A serine on a strand of the target offers its backbone to a nanobody's CDR3 loop, while CDR2 rests beside a neighbouring helix rich in basic residues. The target is the protein component of ribonuclease P from Alphaproteobacteria. Every structure here, and the effect of every sequence change, is computed rather than measured.

Target: MASDPECHQMVEKKYLTIEGKKEEKPCLPSKLNILKKRSDFLNLRKNCLSVKGSSVIINFSKKKGNTRFGITVSKKIGNAVKRNYVKRVIRAVVRNNWKKLEKDIELEIIPKKGFIDLDFKFINDDFNNILKKMNL

Starting nanobody: QVQLQESGGGLVQPGGSLRLSCIASGRTSSLRSSGWFRQVPGKERTFVSGIIFNNDRTYYVNSVKGRFTISRDRAKNTVYLQMNSLKPEDTAVYYCAADIDNYGFDYWGQGTQVTVSS

Structure prediction before any mutation:
């Protein structure tokens, strides 16, 4: 299945990869990298391993192809404004760590109670630590 | 609650094999998945292999694929890690972990030492 590198042309318009390596990927997540359908979330949850960090729980599954991620924010986190803010923070964290996630993963990211009170660096470090625990 | 106890560690030469066992006790009917992690002194625990109980789907870190096999005996509430073709870099304390309802791996054994040395 490695015949077609899907990380195509998202050639960072203003970035060349620092190494000048061709092929990949300066790709950043796009809409094609988002889990949207309820059935996809249910399938992920059925097949995943779940790892808890200090700020988030992440459900991981391996699935060939472009990585997709989803964000599930409980109503217990707050109102719609707060939940949308939390989603934006998590998307930024995923973007910061995208190189570790580019292929063959599905993940669901679930912020824990108190997430909204944490700063970005703490959350990003926590996310990265979870990836390290999973050897990603 | 759930308690996990590992066994099967030991000293082995490169190329050798060991089988680790993780026996679960307590409210084991609620377990959703189990896995093995390993830890080298001074570093965090890292994932080795996992198994999902509802469909026996398995996961492996790339460095152990083809050499390690995770399996379970449902009747004995035991998860196994068969480790073949062991290498010095497999030397670590191996921990069994378990998860309930996708709430993360919250239950851990006390660890068993595996040493691969010529």
């Amino acid at each position: 299945m490695a015949s077609d590198p899907e990380c195509h042309q998202m050639v960072e318009k203003k970035y060349l990869t620092i190494e000048g390596k061709k092929e990949e990927k300066p790709c950043l997540p796009s809409k094609l990298n988002i889990l949207k359908k309820r059935s996809d979330f249910l399938n992920l949850r059925k097949n995943c391993l779940s790892v808890k960090g200090s700020s988030v729980i992440i459900n991981f599954s391996k699935k060939k192809g472009n990585t997709r991620f989803g964000i599930t924010v409980s109503k217990k986190i707050g109102n719609a404004v707060k939940r949308n803010y939390v989603k934006r923070v998590i998307r930024a964290v995923v973007r910061n760590n995208w190189k570790k996630l580019e292929k063959d993963i599905e993940l669901e990211i679930i912020p824990k109670k108190g997430f909204i009170d944490l700063d970005f660096k703490f959350i990003n470090d926590d996310f990265n630590n979870i990836l390290k625990k999973m050897n990603l | 609650q759930v308690q996990l106890q590992e066994s099967g560690g030991g000293l082995v030469q490169p190329g050798g094999s060991l089988r680790l066992s993780c026996i679960a006790s307590g409210r084991t009917s609620s377990l959703r998945s189990s896995g093995w992690f390993r830890q080298v002194p001074g570093k965090e625990r890292t994932f080795v292999s996992g198994i999902i109980f509802n469909n026996d789907r398995t996961y492996y870190v790339n460095s152990v694929k083809g050499r390690f096999t995770i399996s379970r005996d449902r009747a004995k509430n035991t998860v196994y890690l068969q480790m073949n073709s062991l290498k010095p870099e497999d030397t670590a304390v191996y921990y069994c972990a378990a998860d309930i309802d996708n709430y993360g791996f919250d239950y851990w054994g006390q660890g068993t030492q595996v040493t691969v040395s010529s």

Numbering is sequential along each chain, not by an antibody scheme, and residues are the binder's unless marked as the target's. Each design modifies the current lead, initially the starting nanobody.

## Design 1

Problem: Arg57 in CDR2 lies against target Asn47 and hydrogen-bonds to the target Lys62 backbone, while Tyr103 in CDR3 only grazes the target. What is the expected effect of R57A+Y103W on binding?

Solution: It is expected to diminish binding. Trp103 settles against target Ile57, but Ala57 makes no lasting contact and nearby Tyr59 loses hydrogen bonds, which may outweigh the gain.

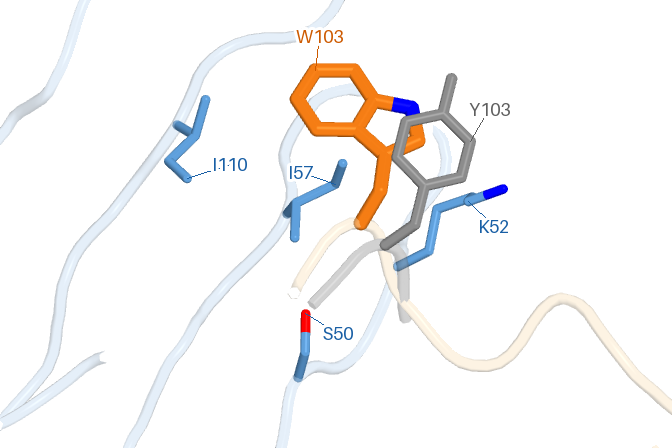
Y103W near target Ser50, Lys52 and Ile57, with old side chains gray, new ones orange and target residues blue. Dashes in these pictures mark polar contacts in a single prediction; some don't hold up in repeat predictions, and the text doesn't count them.

## Design 2

Problem: Tyr59 in CDR2 rests on target Leu49, Ser61 and Lys62 and hydrogen-bonds to target Ser61 and the Asn47 backbone. Is R57M+Y59N, which also replaces Arg57, worth synthesizing for tighter binding?

Solution: No, it is predicted to bind far worse, with no reliable placement. Asparagine probably cannot cover the surface that the ring does.

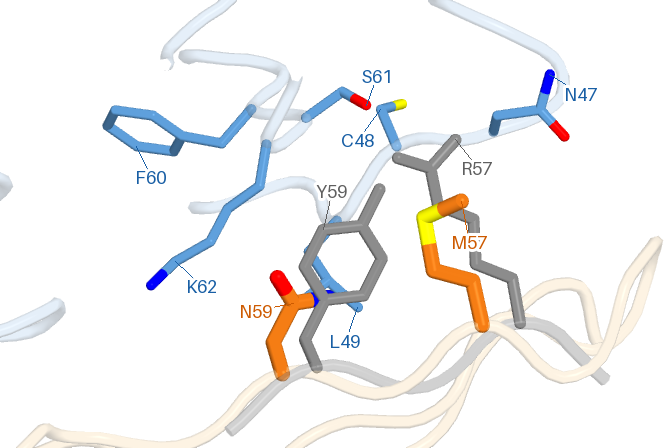
R57M+Y59N near target Asn47, Leu49 and Lys62.

## Design 3

Problem: In CDR2, Ile51 and Asn54 skim the target and Asn55 hydrogen-bonds to target Asn47. The Gly104 backbone in CDR3 bonds to target Ser50. True or false: I51S+N54Q+N55P+G104P weakens binding.

Solution: True, and greatly so in the prediction, which finds no dependable arrangement. Proline lacks a backbone NH and restricts loop shape, so either proline could be responsible.

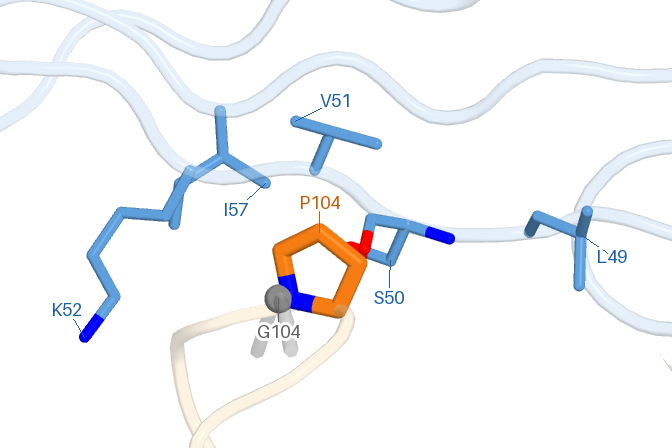
G104P overlaid near target Ser50, Val51 and Lys52.

## Design 4

Problem: Asn102 in CDR3 hydrogen-bonds to the target Arg45 backbone and, like Gly104, uses its own backbone to bond to target Ser50. How does N102S+G104A change affinity?

Solution: Predicted affinity falls sharply, and the binder's position becomes uncertain. Serine may be too short, or even a methyl group at 104 may disturb the loop.

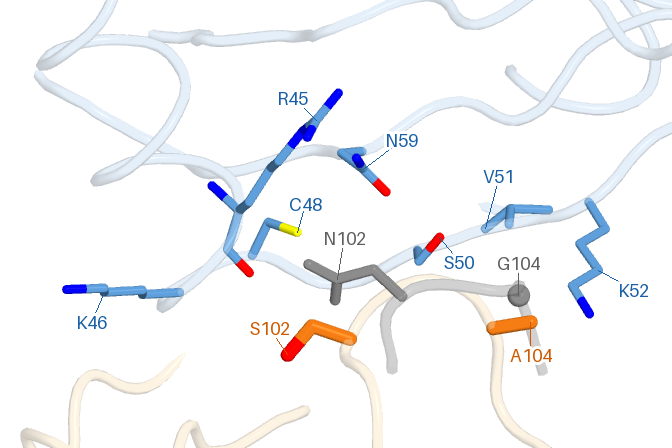
N102S+G104A near target Arg45 and Ser50.

## Design 5

Problem: In CDR3, Asp99 brushes target Ser50 and Asp106 forms a salt bridge with target Lys52. Would dropping D99N+D106M from a test panel mean missing a better binder?

Solution: No, modelled binding declines steeply. Asn99 gains a hydrogen bond to the target Ser50 backbone, but methionine cannot keep the salt bridge. Removing two negative charges probably suits this basic target poorly.

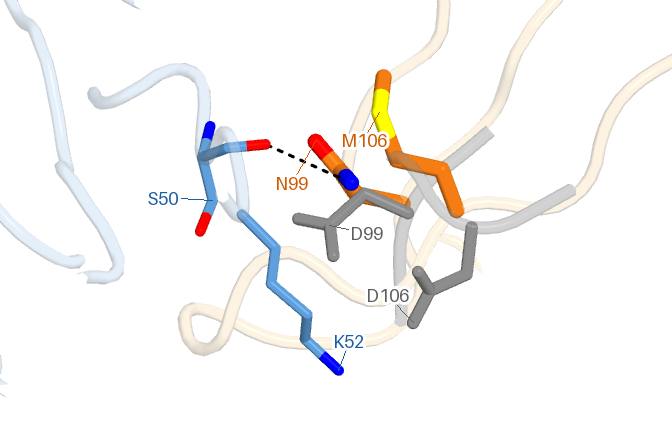
D99N+D106M near target Ser50 and Lys52.

## Design 6

Problem: Gly50 and Ile51 in CDR2 only graze target Leu49, whereas Tyr59 covers it and Asp106 pairs with target Lys52. Could G50R+I51V+Y59L+D106L cost the binder some grip?

Solution: Yes, the predicted grip loosens greatly, leaving no credible complex. The ring and the acid vanish together, and arginine may crowd the space beside target Leu49.

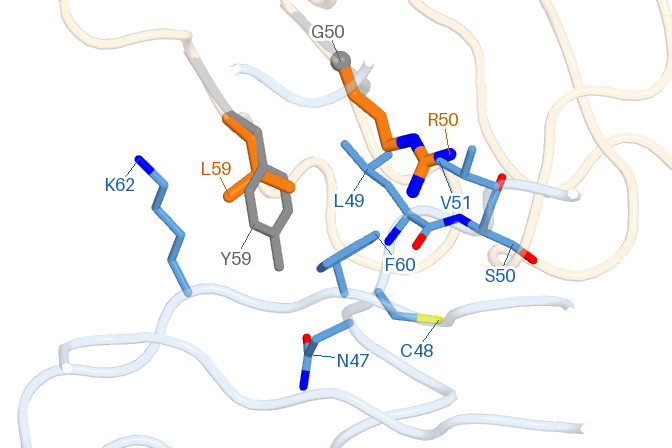
G50R and Y59L overlaid near target Leu49 and Lys62.

## Design 7

Problem: In CDR1, Arg32 hydrogen-bonds to the backbone of target Arg45 and Cys48, and Ser33 skims target Leu49. What should R32W+S33Y do to binding?

Solution: It is expected to diminish binding severely, and no clear binding mode emerges. Two large rings may not fit where a flexible arginine reaches the helix end.

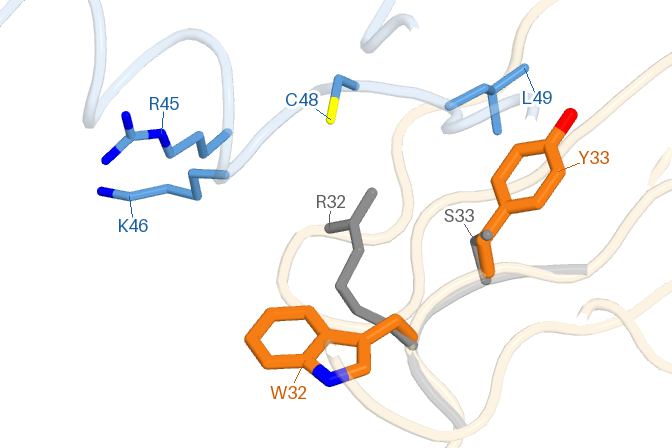
R32W+S33Y overlaid near target Arg45, Cys48 and Leu49.

## Design 8

Problem: Tyr59 spans target Leu49, Ser61 and Lys62, and Asp106 holds target Lys52. Is Y59S+D106Q worth making?

Solution: No, it is predicted to bind worse. Ser59 hardly reaches target Leu49 and Gln106 finds no steady partner, suggesting that polarity alone replaces neither ring nor charge.

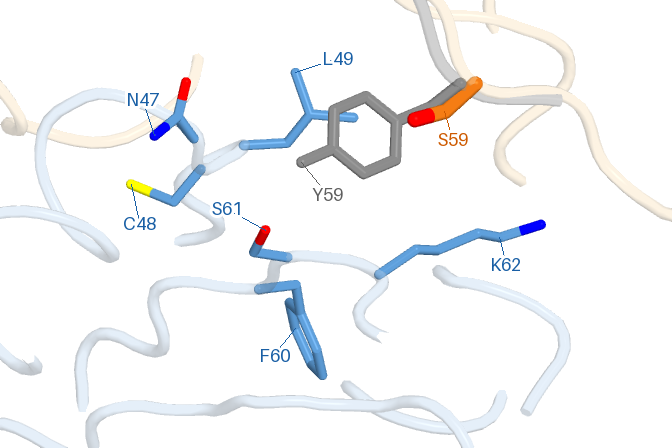
Y59S near target Leu49, Ser61 and Lys62.

## Design 9

Problem: Ile52 in CDR2 sits against target Asn47 and Leu49, and Asn102 bonds to target Arg45 and Ser50. True or false: I52N+N102F makes a weaker binder.

Solution: False, it is predicted to bind more strongly and becomes the current lead. Asn52 hydrogen-bonds to the backbone of target Lys46, Asn47 and Cys48. Phe102 lies against target Arg45, and its backbone bonds to target Ser50 and Asn59.

An amide plausibly suits the exposed backbone at a helix end, and a ring suits arginine's long, flat-tipped side chain. Neither substitution can claim the gain alone.

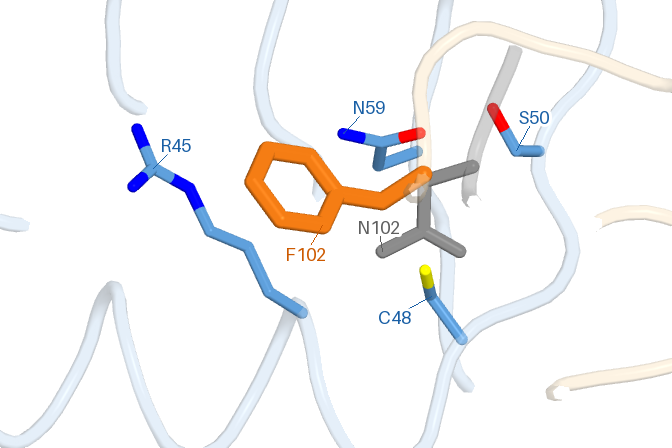
N102F near target Arg45, Cys48 and Ser50.

## Design 10

Problem: In the current lead, Arg57 only brushes target Lys62, while Asp106 keeps its salt bridge. How does R57K+D106E change affinity?

Solution: The prediction lowers it. Lys57 rests on target Lys62 and bonds to its backbone, but Glu106 loses hold of target Lys52. Both charges are preserved, so the acid's length may matter.

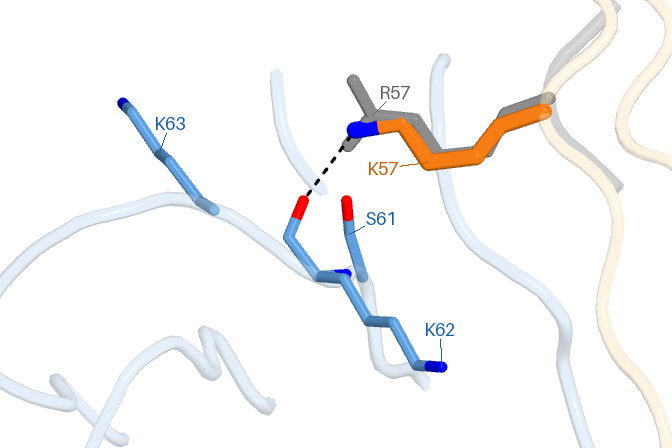
R57K near target Ser61, Lys62 and Lys63.

## Design 11

Problem: Asn55 now leans on target Asn47, and Gly104 still bonds to target Ser50. Would skipping N55G+G104A mean missing a better binder?

Solution: No, computed binding declines heavily, with no settled position. G104A also appears in Design 4, which casts suspicion on it, although it is never tested alone.

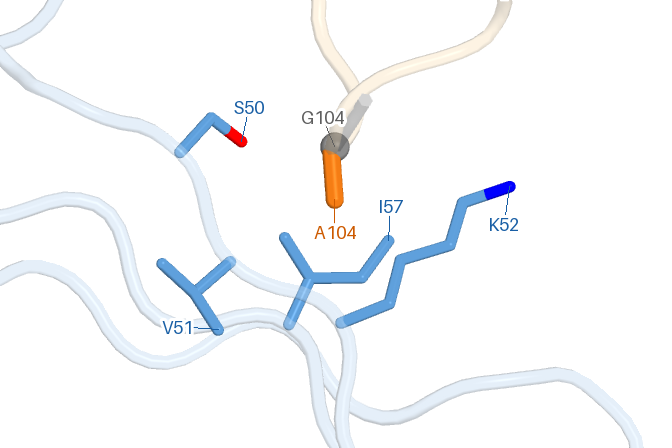
G104A overlaid near target Ser50, Val51 and Lys52.

## Design 12

Problem: Ser33 and CDR3's Phe105 touch the target lightly, Tyr59 covers target Leu49, and Phe102 lies on target Arg45. Could S33F+Y59W+F102W+F105S loosen the grip?

Solution: Yes, drastically in the model, which cannot place the binder reliably. Three enlarged side chains may overfill the interface.

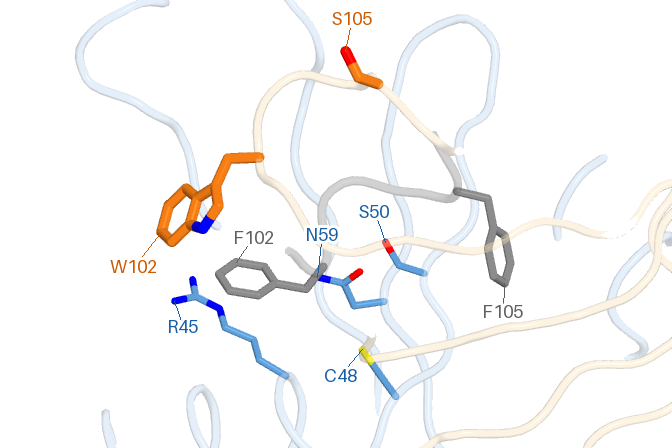
F102W and F105S overlaid near target Arg45 and Ser50.

## Design 13

Problem: Asn52 bonds to the target's helix end, Tyr59 covers target Leu49, and Ser33 and Asp99 make only glancing contact. What is expected of S33R+N52R+Y59F+D99S?

Solution: Binding is expected to diminish greatly, and no trustworthy structure results. Losing the Asn52 amide and adding positive charge against a basic surface are both plausible causes.

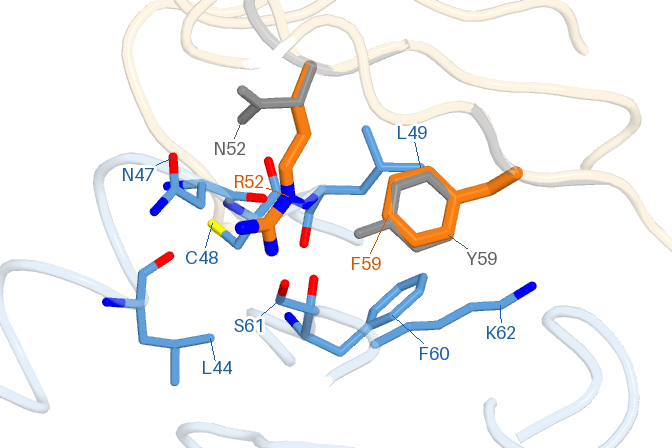
N52R and Y59F overlaid near target Asn47, Cys48 and Leu49.

## Design 14

Problem: Asn54 rests on target Lys46 and bonds to target Asn47, which Asn55 also touches. Arg57 grazes target Lys62, and Tyr103 lies on target Ile57 and Ile110. Is N54D+N55S+R57T+Y103N worth synthesizing?

Solution: Yes, it is predicted to bind better and becomes the current lead. Ser55 and Thr57 both hydrogen-bond to target Asn47, Ser55 also bonds to the target Lys46 backbone, and Asp54 stays against that lysine. Asn103 makes little contact.

Short hydroxyl side chains and a more negative CDR2 probably suit this basic helix, though no substitution is isolated.

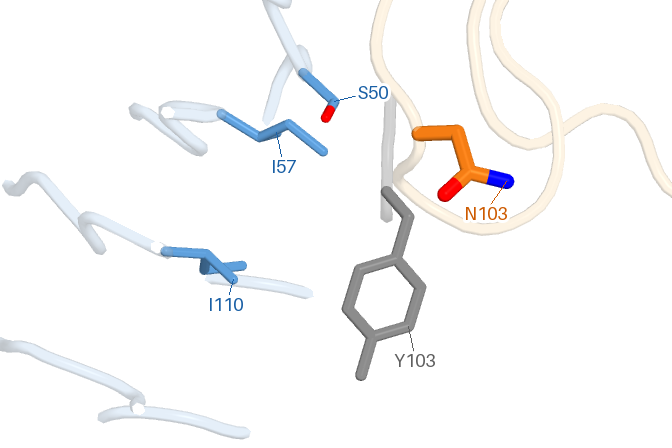
Y103N near target Ser50, Ile57 and Ile110.

## Design 15

Problem: Asn103 skims the target's strands, beside the bond from Gly104 to target Ser50. True or false: N103W+G104T weakens binding.

Solution: True, predicted binding is much weaker. The binder docks differently, with Trp103 on target Phe122, Asp125 and Asp126 and Thr104 grazing target Lys133. A branched residue at 104 may be incompatible with the original strand pairing.

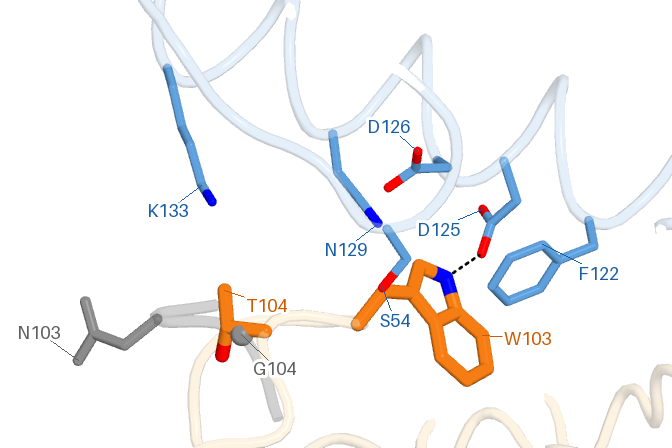
N103W+G104T near target Phe122, Asp125 and Lys133.

## Design 16

Problem: Ser55 bonds to target Lys46 and Asn47, Tyr59 covers target Leu49, and Asn103 contributes little contact. Phe105 now rests on target Leu49 and Val51 and pairs backbones with target Ser50. How does S55N+Y59W+N103L+F105Q change affinity?

Solution: Modelled affinity drops steeply, with no convincing complex. Altering both rings around target Leu49 may spoil the hydrophobic centre of the interface.

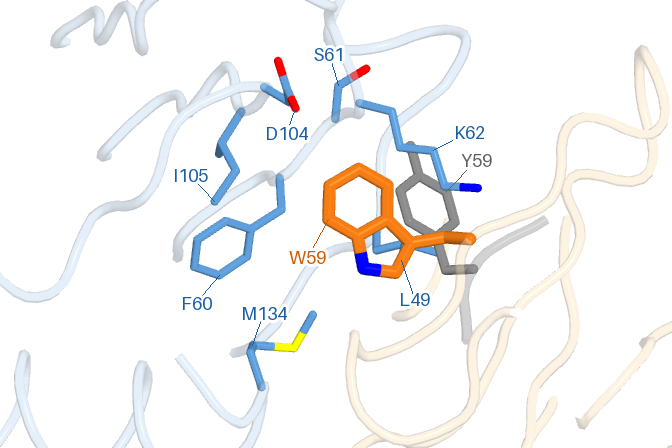
Y59W near target Leu49, Phe60 and Lys62.

## Design 17

Problem: Ser33 skims the target, Asn52 bonds to its helix end, Asp54 touches target Lys46, and Asp106 pairs with target Lys52. Would leaving out S33A+N52F+D54N+D106E mean missing a better binder?

Solution: No, predicted binding is far poorer. The binder shifts, putting Phe52 on target Phe122 and Asp126, while Glu106 again lacks a steady partner. Losing polar anchors in two loops likely releases the original site.

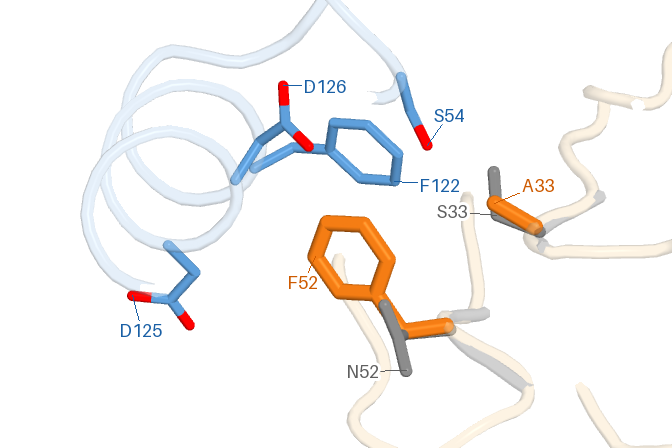
S33A and N52F near target Ser54, Phe122 and Asp126.

## Design 18

Problem: Gly104 and Asp106 hold neighbouring parts of one strand, at target Ser50 and Lys52. Could G104Y+D106S cost the binder its grip?

Solution: Yes, the computed grip loosens greatly and the placement is unreliable. Tyrosine probably crowds the strand, and serine cannot form a salt bridge.

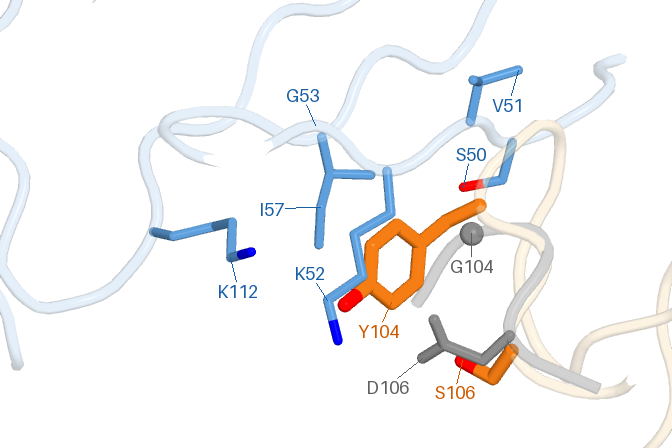
G104Y+D106S overlaid near target Ser50, Val51 and Lys52.

## What this target wants

The best design is Design 14, carrying I52N+N54D+N55S+R57T+N102F+Y103N. It is predicted to bind far better than the starting nanobody, with a confidently modelled interface.

Final nanobody: QVQLQESGGGLVQPGGSLRLSCIASGRTSSLRSSGWFRQVPGKERTFVSGINFDSDTTYYVNSVKGRFTISRDRAKNTVYLQMNSLKPEDTAVYYCAADIDFNGFDYWGQGTQVTVSS

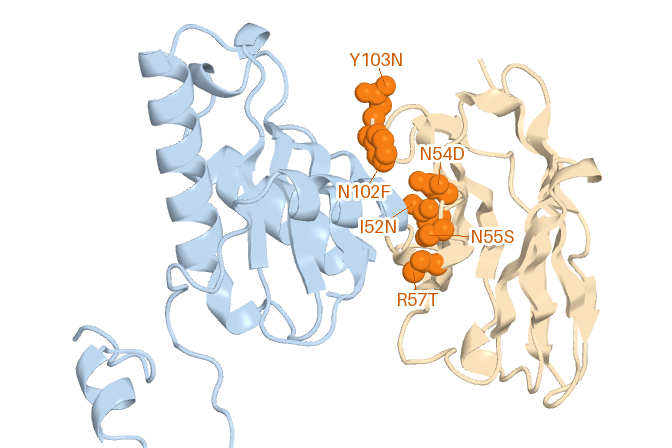
The final complex, with the target pale blue, the binder pale orange and changed side chains as orange spheres.

The predictions favor a CDR3 whose backbone meets target Ser50 through Phe102, Gly104 and Phe105, with the ring of Phe102 on target Arg45 and the short acid Asp106 on target Lys52. At the helix end around target Lys46 and Asn47, they favor small polar side chains: Asn52, Asp54, Ser55 and Thr57. Aromatic rings supply the hydrophobic contact, with Tyr59, Phe105 and framework Phe47 around target Leu49, and framework Phe37 and Phe47 against target Met134.

The predictions argue against any side chain at 104, replacing Tyr59 or Asp106 even conservatively, and large residues at 33 or 52. Every design making such a change is predicted to bind worse, but each carries other substitutions too, so these preferences remain inferences.